An antibody Fv against ribosomal protein S6

The site on ribosomal protein S6 from Agaricomycetes poses a problem of mixed chemistry. Its strands and loops present aromatic and aliphatic side chains among arginines and exposed backbone groups, so a binder has to cover greasy surface without leaving buried polar atoms unpaired.

The target sequence was: MPLYQLLCITVHSPEYKHIKELVRQSAQHVMHAGGVVRSIDSWGTRMLPQRMRRHRQAYNYGDYWTLHFDTAPRTLRSLNGIMRQDPRVIRWSVLKLAERPEELATEGKKVMKGSNLTAEDLVDP

The starting Fv was: VH: QVQLVQSGAEVKKPGSSVKVSCKASGGTFSSSEVSWVRQAPGQGLEYLGYIIVGNGDTRYNQKFKGRVTITADKSTSTAYMELSSLRSEDTAVYYCARADADDDGGYELEYWGQGTMVTVSS VL: DVVMTQSPLSLPVTLGQPASISCRSSQSIPPLFGIDLLYWFQQRPGQSPRRLIYKVSNRDSGVPDRFSGSGSGTDFTLKISRVEAEDVGVYYCMQAYLPSPTFGQGTKLEIK

Modelled complex:
Amino acid sequence: MPLYQLLCITVHSPEYKHIKELVRQSAQHVMHAGGVVRSIDSWGTRMLPQRMRRHRQAYNYGDYWTLHFDTAPRTLRSLNGIMRQDPRVIRWSVLKLAERPEELATEGKKVMKGSNLTAEDLVDP
Amino acid sequence: QVQLVQSGAEVKKPGSSVKVSCKASGGTFSSSEVSWVRQAPGQGLEYLGYIIVGNGDTRYNQKFKGRVTITADKSTSTAYMELSSLRSEDTAVYYCARADADDDGGYELEYWGQGTMVTVSS
Amino acid sequence: DVVMTQSPLSLPVTLGQPASISCRSSQSIPPLFGIDLLYWFQQRPGQSPRRLIYKVSNRDSGVPDRFSGSGSGTDFTLKISRVEAEDVGVYYCMQAYLPSPTFGQGTKLEIK
């Protein structure tokens, strides 16, 4: 299973409700499909690189986060579908980081060093 | 047309705090990002952190975690940076820099203040 | 953290000749939703920094067309086609893709 990075900008909400729920749903989607979540990182609230429109709304800032995960192509397609339909998603992108065993070992070490969340953070509401 | 005017130079003793102000004029302050950058004598630029004025959210360079606080007052169009537990290594010029939202992008560090010299000496 | 490494650190140039400044990142800096978050700043002696180039190659208002930026991934370049006396100062690159933007160490441009 290839290693991917999801980078997402989520509509900001008080107490970060939207990003918390969306991160949980996305990670659970990967894990329920037999994938592995390697890390989840919040980049915080940031200005967008330019003013962006989504679902007939315009935004200047949002809550940035990344999910690093291993999954099958079918699960990646369904995750993209979820991101495309969710009104809380301003923008998202998925980058394939590694596929071959030697690449997976190298890129996996980098990803684990960057994690600021754990599996326990995802389980406890 | 956007201008950033900072408070005057300060001389501080080690262990004290300093609060530098940055008054903005022009543009729309409530929709802007204000960043703080410092420069030690003869050295390069170092990013401290930013505030999103609209919602008050901040992010700090981890190097300064616990020592830097950035705030903004929309009613006076003024941002503040407070650095606590000052050390001699904190002697530097402190700049504020601002970016306003626009359709062209380029939000990072578009407009700069004149700088505030902070000297930390015993 | 992403480390930005500039080369050279000191750049003496004859008036009217080209100059080139390299900025290399410790990690690839991919486009963020098609937007490259790499910037160039100029600091003239005794002045505040001034943004010259945003998003790798876009000149800010009032920046002469002799300045140009290029690059992608880990390697970025600022070029001055014909150096003028007013170009003396220190030039910094900065990445803003990852949280907590980071600057290069600076390149001092001087007239020989």

All structures and outcomes here were predicted by computation, and none was measured. Binder residues carry HC or LC for the heavy or light chain, while residues without a prefix belong to the target. Numbering is sequential along each chain and follows no antibody scheme. Each mutant was built on the incumbent, the best design up to that point, and compared with it.

The first mutant carried LC Tyr97→Val in CDR-L3. The tyrosine lay against Trp43 and hydrogen-bonded through its backbone to Arg46. It seemed that the replacement left predicted affinity lower. Valine made no steady contact, and the neighbouring bond from LC Ala96 to Arg46 also went. Contacts shifted elsewhere too, including a new salt bridge from HC Glu33 to Arg46, but apparently could not make up for the loosened loop.

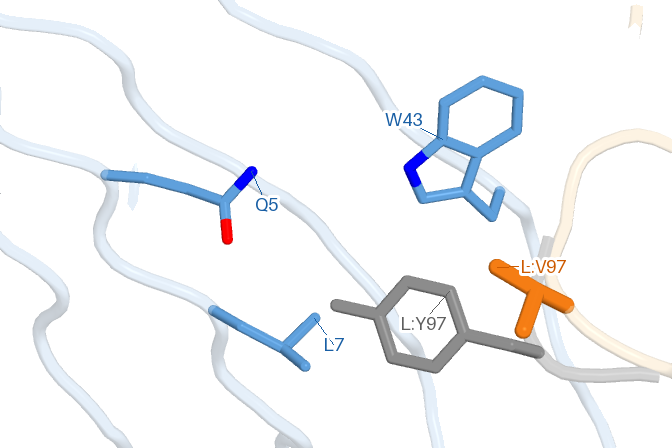
LC Tyr97→Val near Gln5, Leu7 and Trp43, with the old side chain in gray, the new one in orange and target residues in blue. In every panel, a dashed line is a polar contact in that particular model; the text counts only contacts that most of the models share.

In CDR-H2, HC Gly54→Pro replaced a residue with no steady target contact. Introduced into the binder, it gave an improved computed affinity, and this mutant became the incumbent. The proline ring rested on Tyr61. It probably contributed some nonpolar surface while also restricting a backbone that glycine had left flexible.

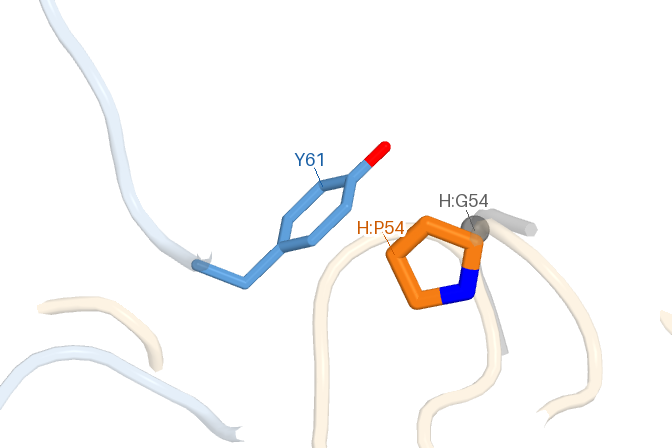
HC Gly54→Pro beside the target's Tyr61.

HC Asp103→Glu lengthened a CDR-H3 side chain that only grazed Gln50 and Arg51. Its predicted effect on binding, judged against the incumbent, was neutral, and aspartate stayed. Glutamate did form salt bridges with Arg51 and Arg53, but the cost of desolvating the charges and ordering long side chains may have cancelled their value.

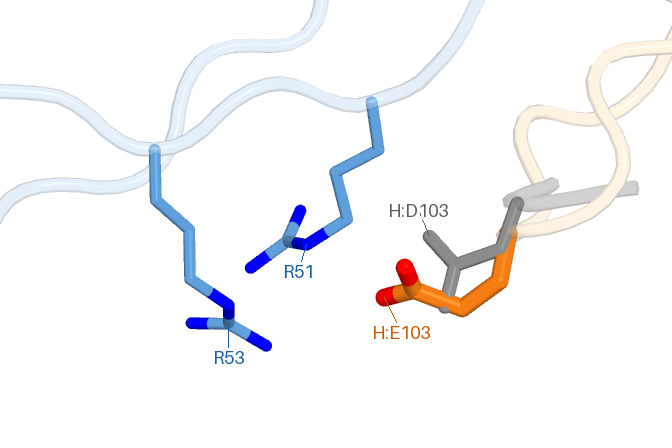
HC Asp103→Glu with the target's Arg51 and Arg53.

HC Pro54→Leu exchanged the proline on Tyr61 for a larger aliphatic residue. This appeared to leave modelled affinity lower. Leucine still reached Tyr61, and the light chain gained contacts, but CDR-H2 lost the hydrogen bonds from HC Tyr50 to the Thr45 backbone and from HC Asn55 to His12, along with the contact of HC Ile52 with Met47. The loop was probably less well seated.

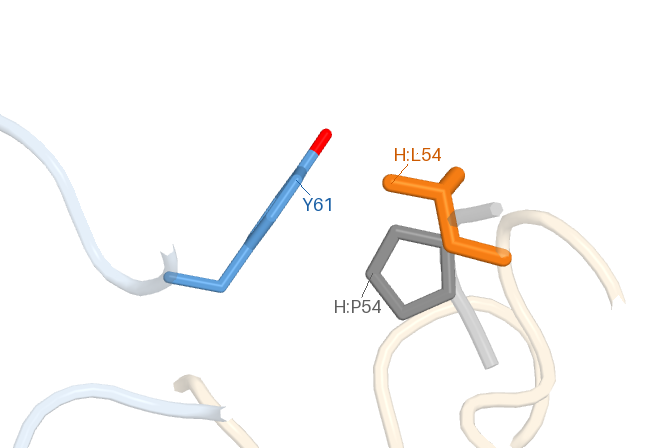
HC Pro54→Leu beside the target's Tyr61.

HC Pro54→Val put a compact, branched residue in place of the same ring on Tyr61. The resulting Fv had a compromised predicted affinity, so proline was retained. Valine also touched Tyr61, although HC Ile52 no longer did. Since all three side chains reached this tyrosine, proline's advantage probably lay in the shape it imposed on the loop.

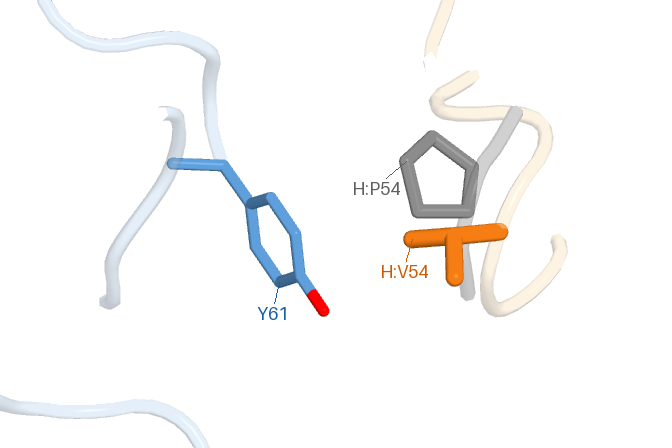
HC Pro54→Val beside the target's Tyr61.

In CDR-L1, LC Phe33→Glu replaced a ring nestled among Leu7, Ile9, Arg91, Trp92 and Ser93 on the target's strands. The effect on predicted binding was a large reduction. The complex could not be modelled with confidence, so no new contacts could be assigned. A carboxylate would presumably be costly to bury against this largely nonpolar patch, even with Arg91 nearby.

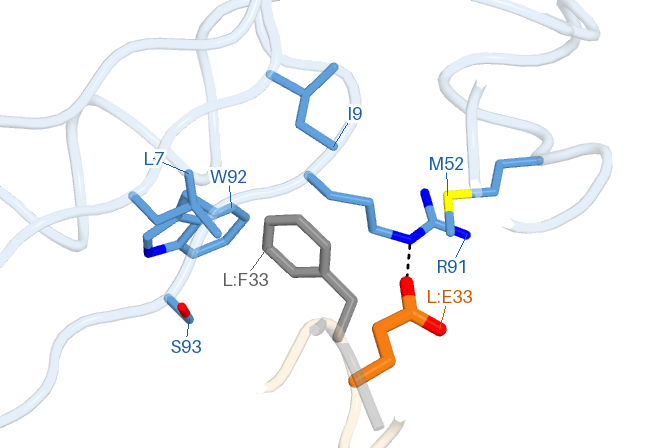
LC Phe33→Glu with the target's Leu7, Ile9, Met52, Arg91, Trp92 and Ser93.

LC Ser100→Asp added a charge at a CDR-L3 position that had no lasting contact with the target. It seemed to leave computed affinity lower. Aspartate found no partner on the target either, while HC Arg59 and LC Tyr97 both stopped packing against Trp43. The effect was probably indirect, through a disturbance of the binder residues around that tryptophan.

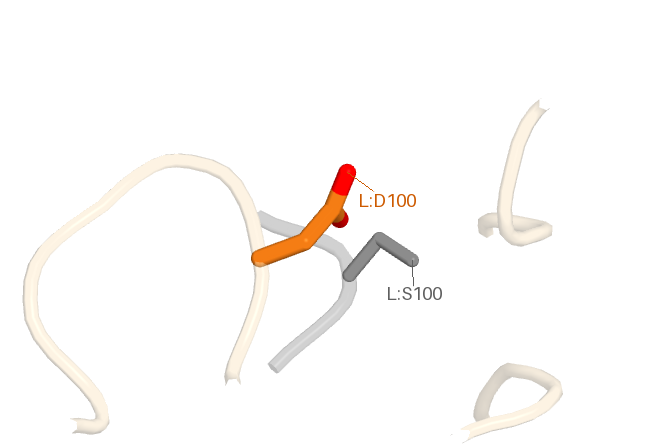
LC Ser100→Asp, with no target residue close enough to be drawn.

LC Phe33→Tyr added a hydroxyl to the ring lying among Leu7, Ile9, Arg91, Trp92 and Ser93. Once in the binder, it gave a severely compromised predicted affinity. Tyrosine kept Ile9 and Arg91 but traded the others for Pro49 and Met52, and LC Tyr97 came off Trp43. The hydroxyl may have displaced the ring, which suggests, as glutamate did, that this patch accommodates polar atoms poorly.

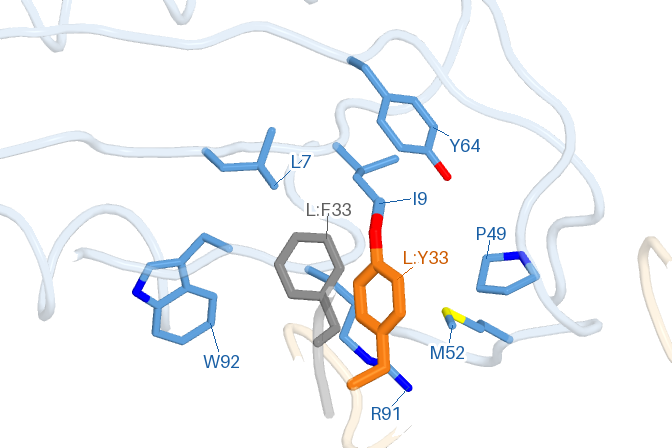
LC Phe33→Tyr with the target's Leu7, Ile9, Pro49, Met52, Tyr64, Arg91 and Trp92.

HC Ile52→Thr altered a CDR-H2 residue that touched Thr45, Arg46, Met47 and Tyr61. Judged against the incumbent, its effect on modelled binding was neutral, and isoleucine stayed. Threonine contacted only Thr45, but hydrogen-bonded to its backbone. The surrounding hydrogen bonds rearranged, HC Glu33 gained a salt bridge with Arg46, and LC Tyr97 left Trp43. New polar interactions seem to have roughly repaid the lost packing.

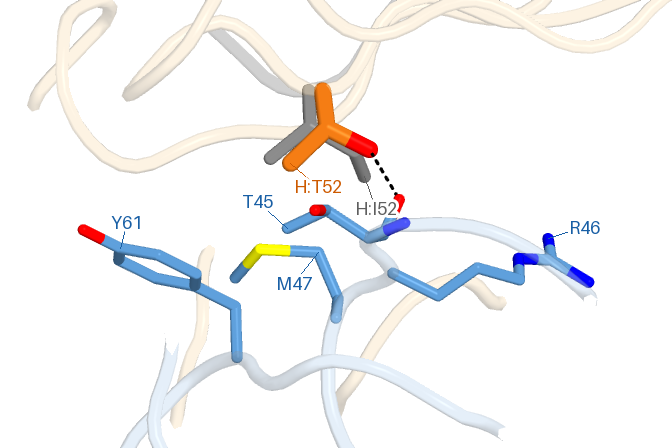
HC Ile52→Thr with the target's Thr45, Arg46, Met47 and Tyr61.

LC Leu32→Phe enlarged a CDR-L1 side chain that, in the incumbent, lay against Leu7 and Pro49. It appeared to leave predicted affinity far lower. The ring kept both partners and added Ile9 and Tyr64, while LC Tyr97 again lost Trp43. That loss had also accompanied the neutral threonine mutant, so the contacts alone do not explain so large a drop. Crowding beside LC Phe33 is one possibility.

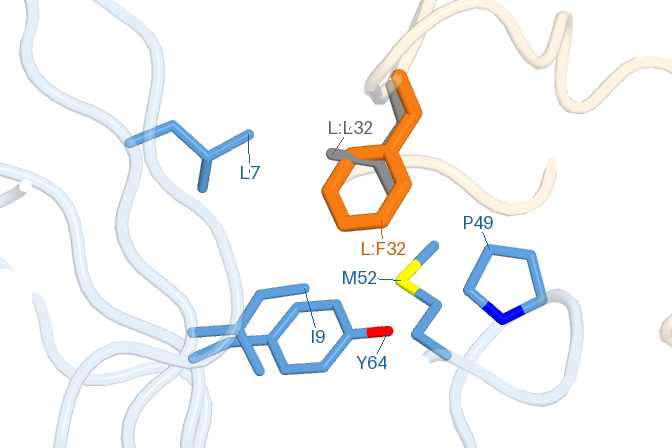
LC Leu32→Phe with the target's Leu7, Ile9, Pro49, Met52 and Tyr64.

LC Ala96→Val added bulk in CDR-L3, where the incumbent's alanine just brushed Arg46. Introduced into the Fv, it gave a compromised computed affinity. Valine engaged Arg46 no more closely, and the contact between LC Tyr97 and Trp43 was absent. The branched side chain may have nudged the loop while offering nothing in return.

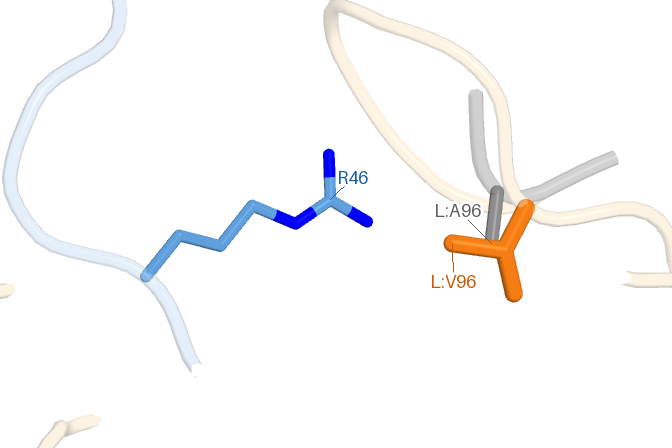
LC Ala96→Val beside the target's Arg46.

HC Tyr107→Phe removed the hydroxyl from a CDR-H3 ring lying along Met47, Leu48 and Pro49. The predicted effect on binding was a reduction. Phenylalanine held on to Leu48 and Pro49 but lost Met47, so the hydroxyl may have extended the ring's reach or helped to position it.

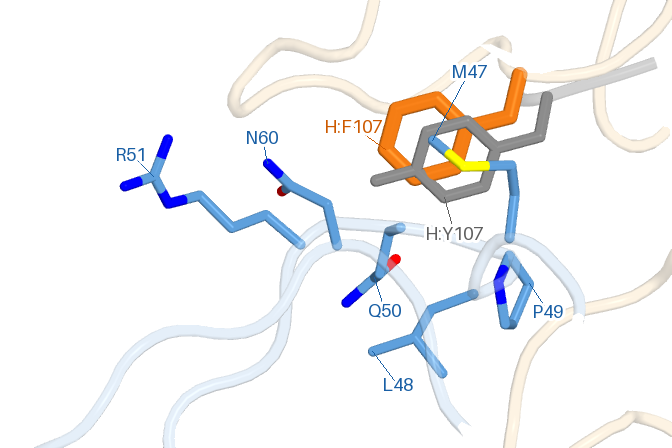
HC Tyr107→Phe with the target's Met47 through Arg51 and Asn60.

HC Asp57→Ser changed a CDR-H2 residue that hydrogen-bonded to Tyr16 and Thr45 and also packed against the latter. It seemed that the replacement left predicted affinity higher, and it joined HC Pro54 in a new incumbent. Serine preserved those contacts, although HC Asn55 lost its hydrogen bond to His12. A small neutral hydroxyl probably served the same partners at a lower desolvation cost than a carboxylate.

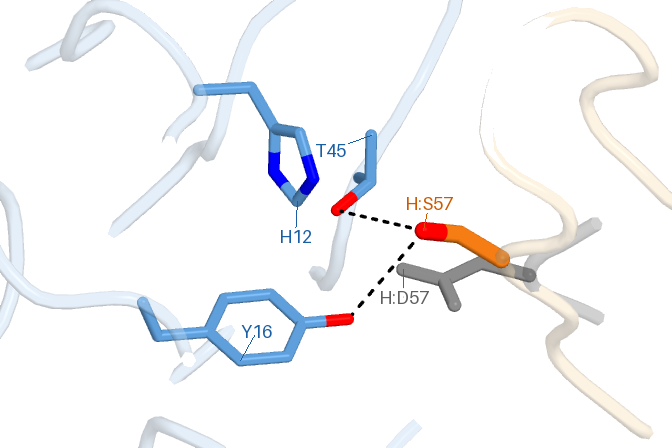
HC Asp57→Ser with the target's His12, Tyr16 and Thr45.

HC Asn55→Val replaced the nearby asparagine, which now simply leaned on His12. In this background it gave an improved modelled affinity, and the mutant became the incumbent. Valine kept His12 and also reached Tyr61. With the amide no longer hydrogen-bonded to the target, a nonpolar side chain was plausibly the better match for these two rings.

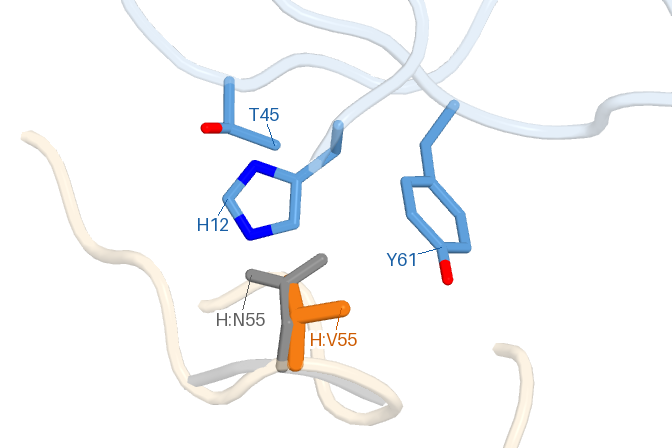
HC Asn55→Val with the target's His12, Thr45 and Tyr61.

HC Gly105→Thr added a side chain where CDR-H3 skimmed Pro49, Gln50 and Arg51. Its computed effect on binding, judged against the incumbent, was neutral, and it was not kept. Threonine made only glancing contact with Pro49 and Gln50, suggesting that there was room here but little to grip.

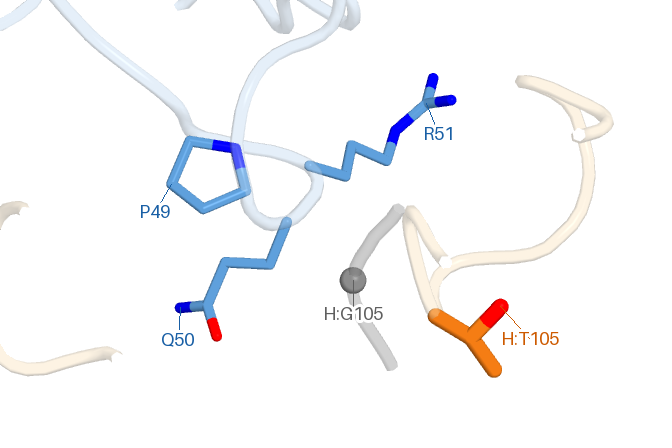
HC Gly105→Thr with the target's Pro49, Gln50 and Arg51.

HC Gly106→Asn changed the adjacent glycine, which lightly touched Leu48, Pro49 and Gln50. It appeared to leave predicted affinity where it was, and the incumbent stood. Asparagine made no persistent target contact, and the glycine's faint contacts had probably been worth little.

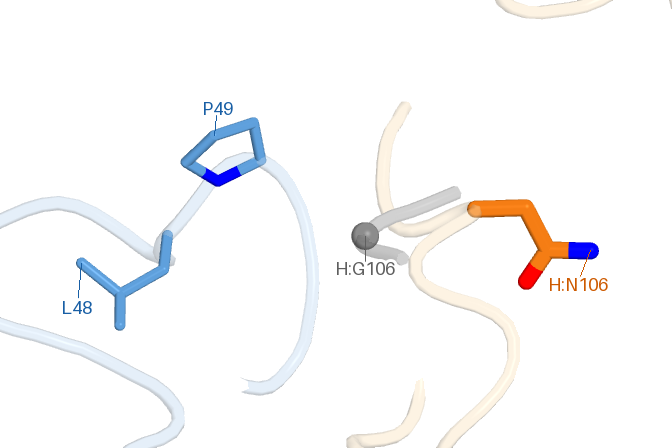
HC Gly106→Asn with the target's Leu48 and Pro49.

The best design overall carried HC Gly54→Pro, HC Asn55→Val and HC Asp57→Ser, all in CDR-H2. Its predicted binding was far better than that of the starting Fv, and its interface was modelled with confidence.

Its sequence was: VH: QVQLVQSGAEVKKPGSSVKVSCKASGGTFSSSEVSWVRQAPGQGLEYLGYIIVPVGSTRYNQKFKGRVTITADKSTSTAYMELSSLRSEDTAVYYCARADADDDGGYELEYWGQGTMVTVSS VL: DVVMTQSPLSLPVTLGQPASISCRSSQSIPPLFGIDLLYWFQQRPGQSPRRLIYKVSNRDSGVPDRFSGSGSGTDFTLKISRVEAEDVGVYYCMQAYLPSPTFGQGTKLEIK

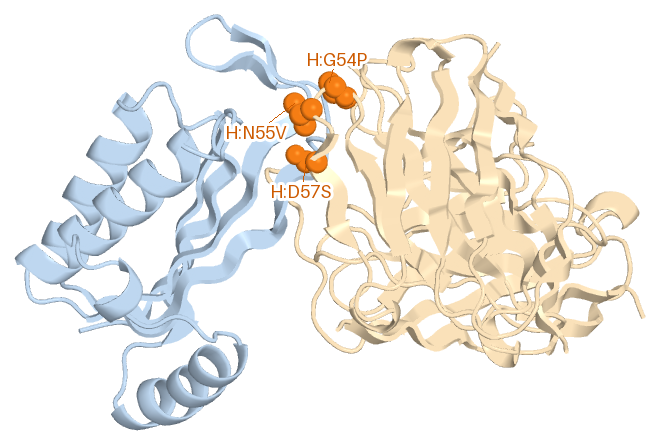
The whole final complex, with the target in pale blue, the binder in pale orange and the side chains that differ from the start as orange spheres.

Taken together, the predictions favor a compact, largely uncharged CDR-H2 tip against this target: proline at HC 54 on Tyr61, valine at HC 55 against His12 and Tyr61, and serine at HC 57 bonding to Tyr16 and Thr45. HC 52 accepted either isoleucine's packing or threonine's hydrogen bond. On either side, HC Tyr50 and HC Arg59 bonded to the backbone of Thr45 and Trp43, respectively, though neither was varied.

In the light chain they favor phenylalanine at LC 33 on the patch around Leu7, Ile9 and Trp92, with leucine beside it at LC 32. CDR-L3 did best with tyrosine at LC 97 on Trp43, backbone hydrogen bonds to Arg46, and small neutral residues at LC 96 and LC 100. Tyrosine was also preferred to phenylalanine at HC 107, although it was not among the steady contacts of the final model.

The changes most to be avoided, by these predictions, are a polar group at LC 33 and an aromatic ring at LC 32, followed by disturbances of CDR-L3 and loss of the proline at HC 54. Added salt bridges or side chains along the edge of CDR-H3 brought no predicted gain, so the fit of a contact appeared to matter more than how many residues it reached.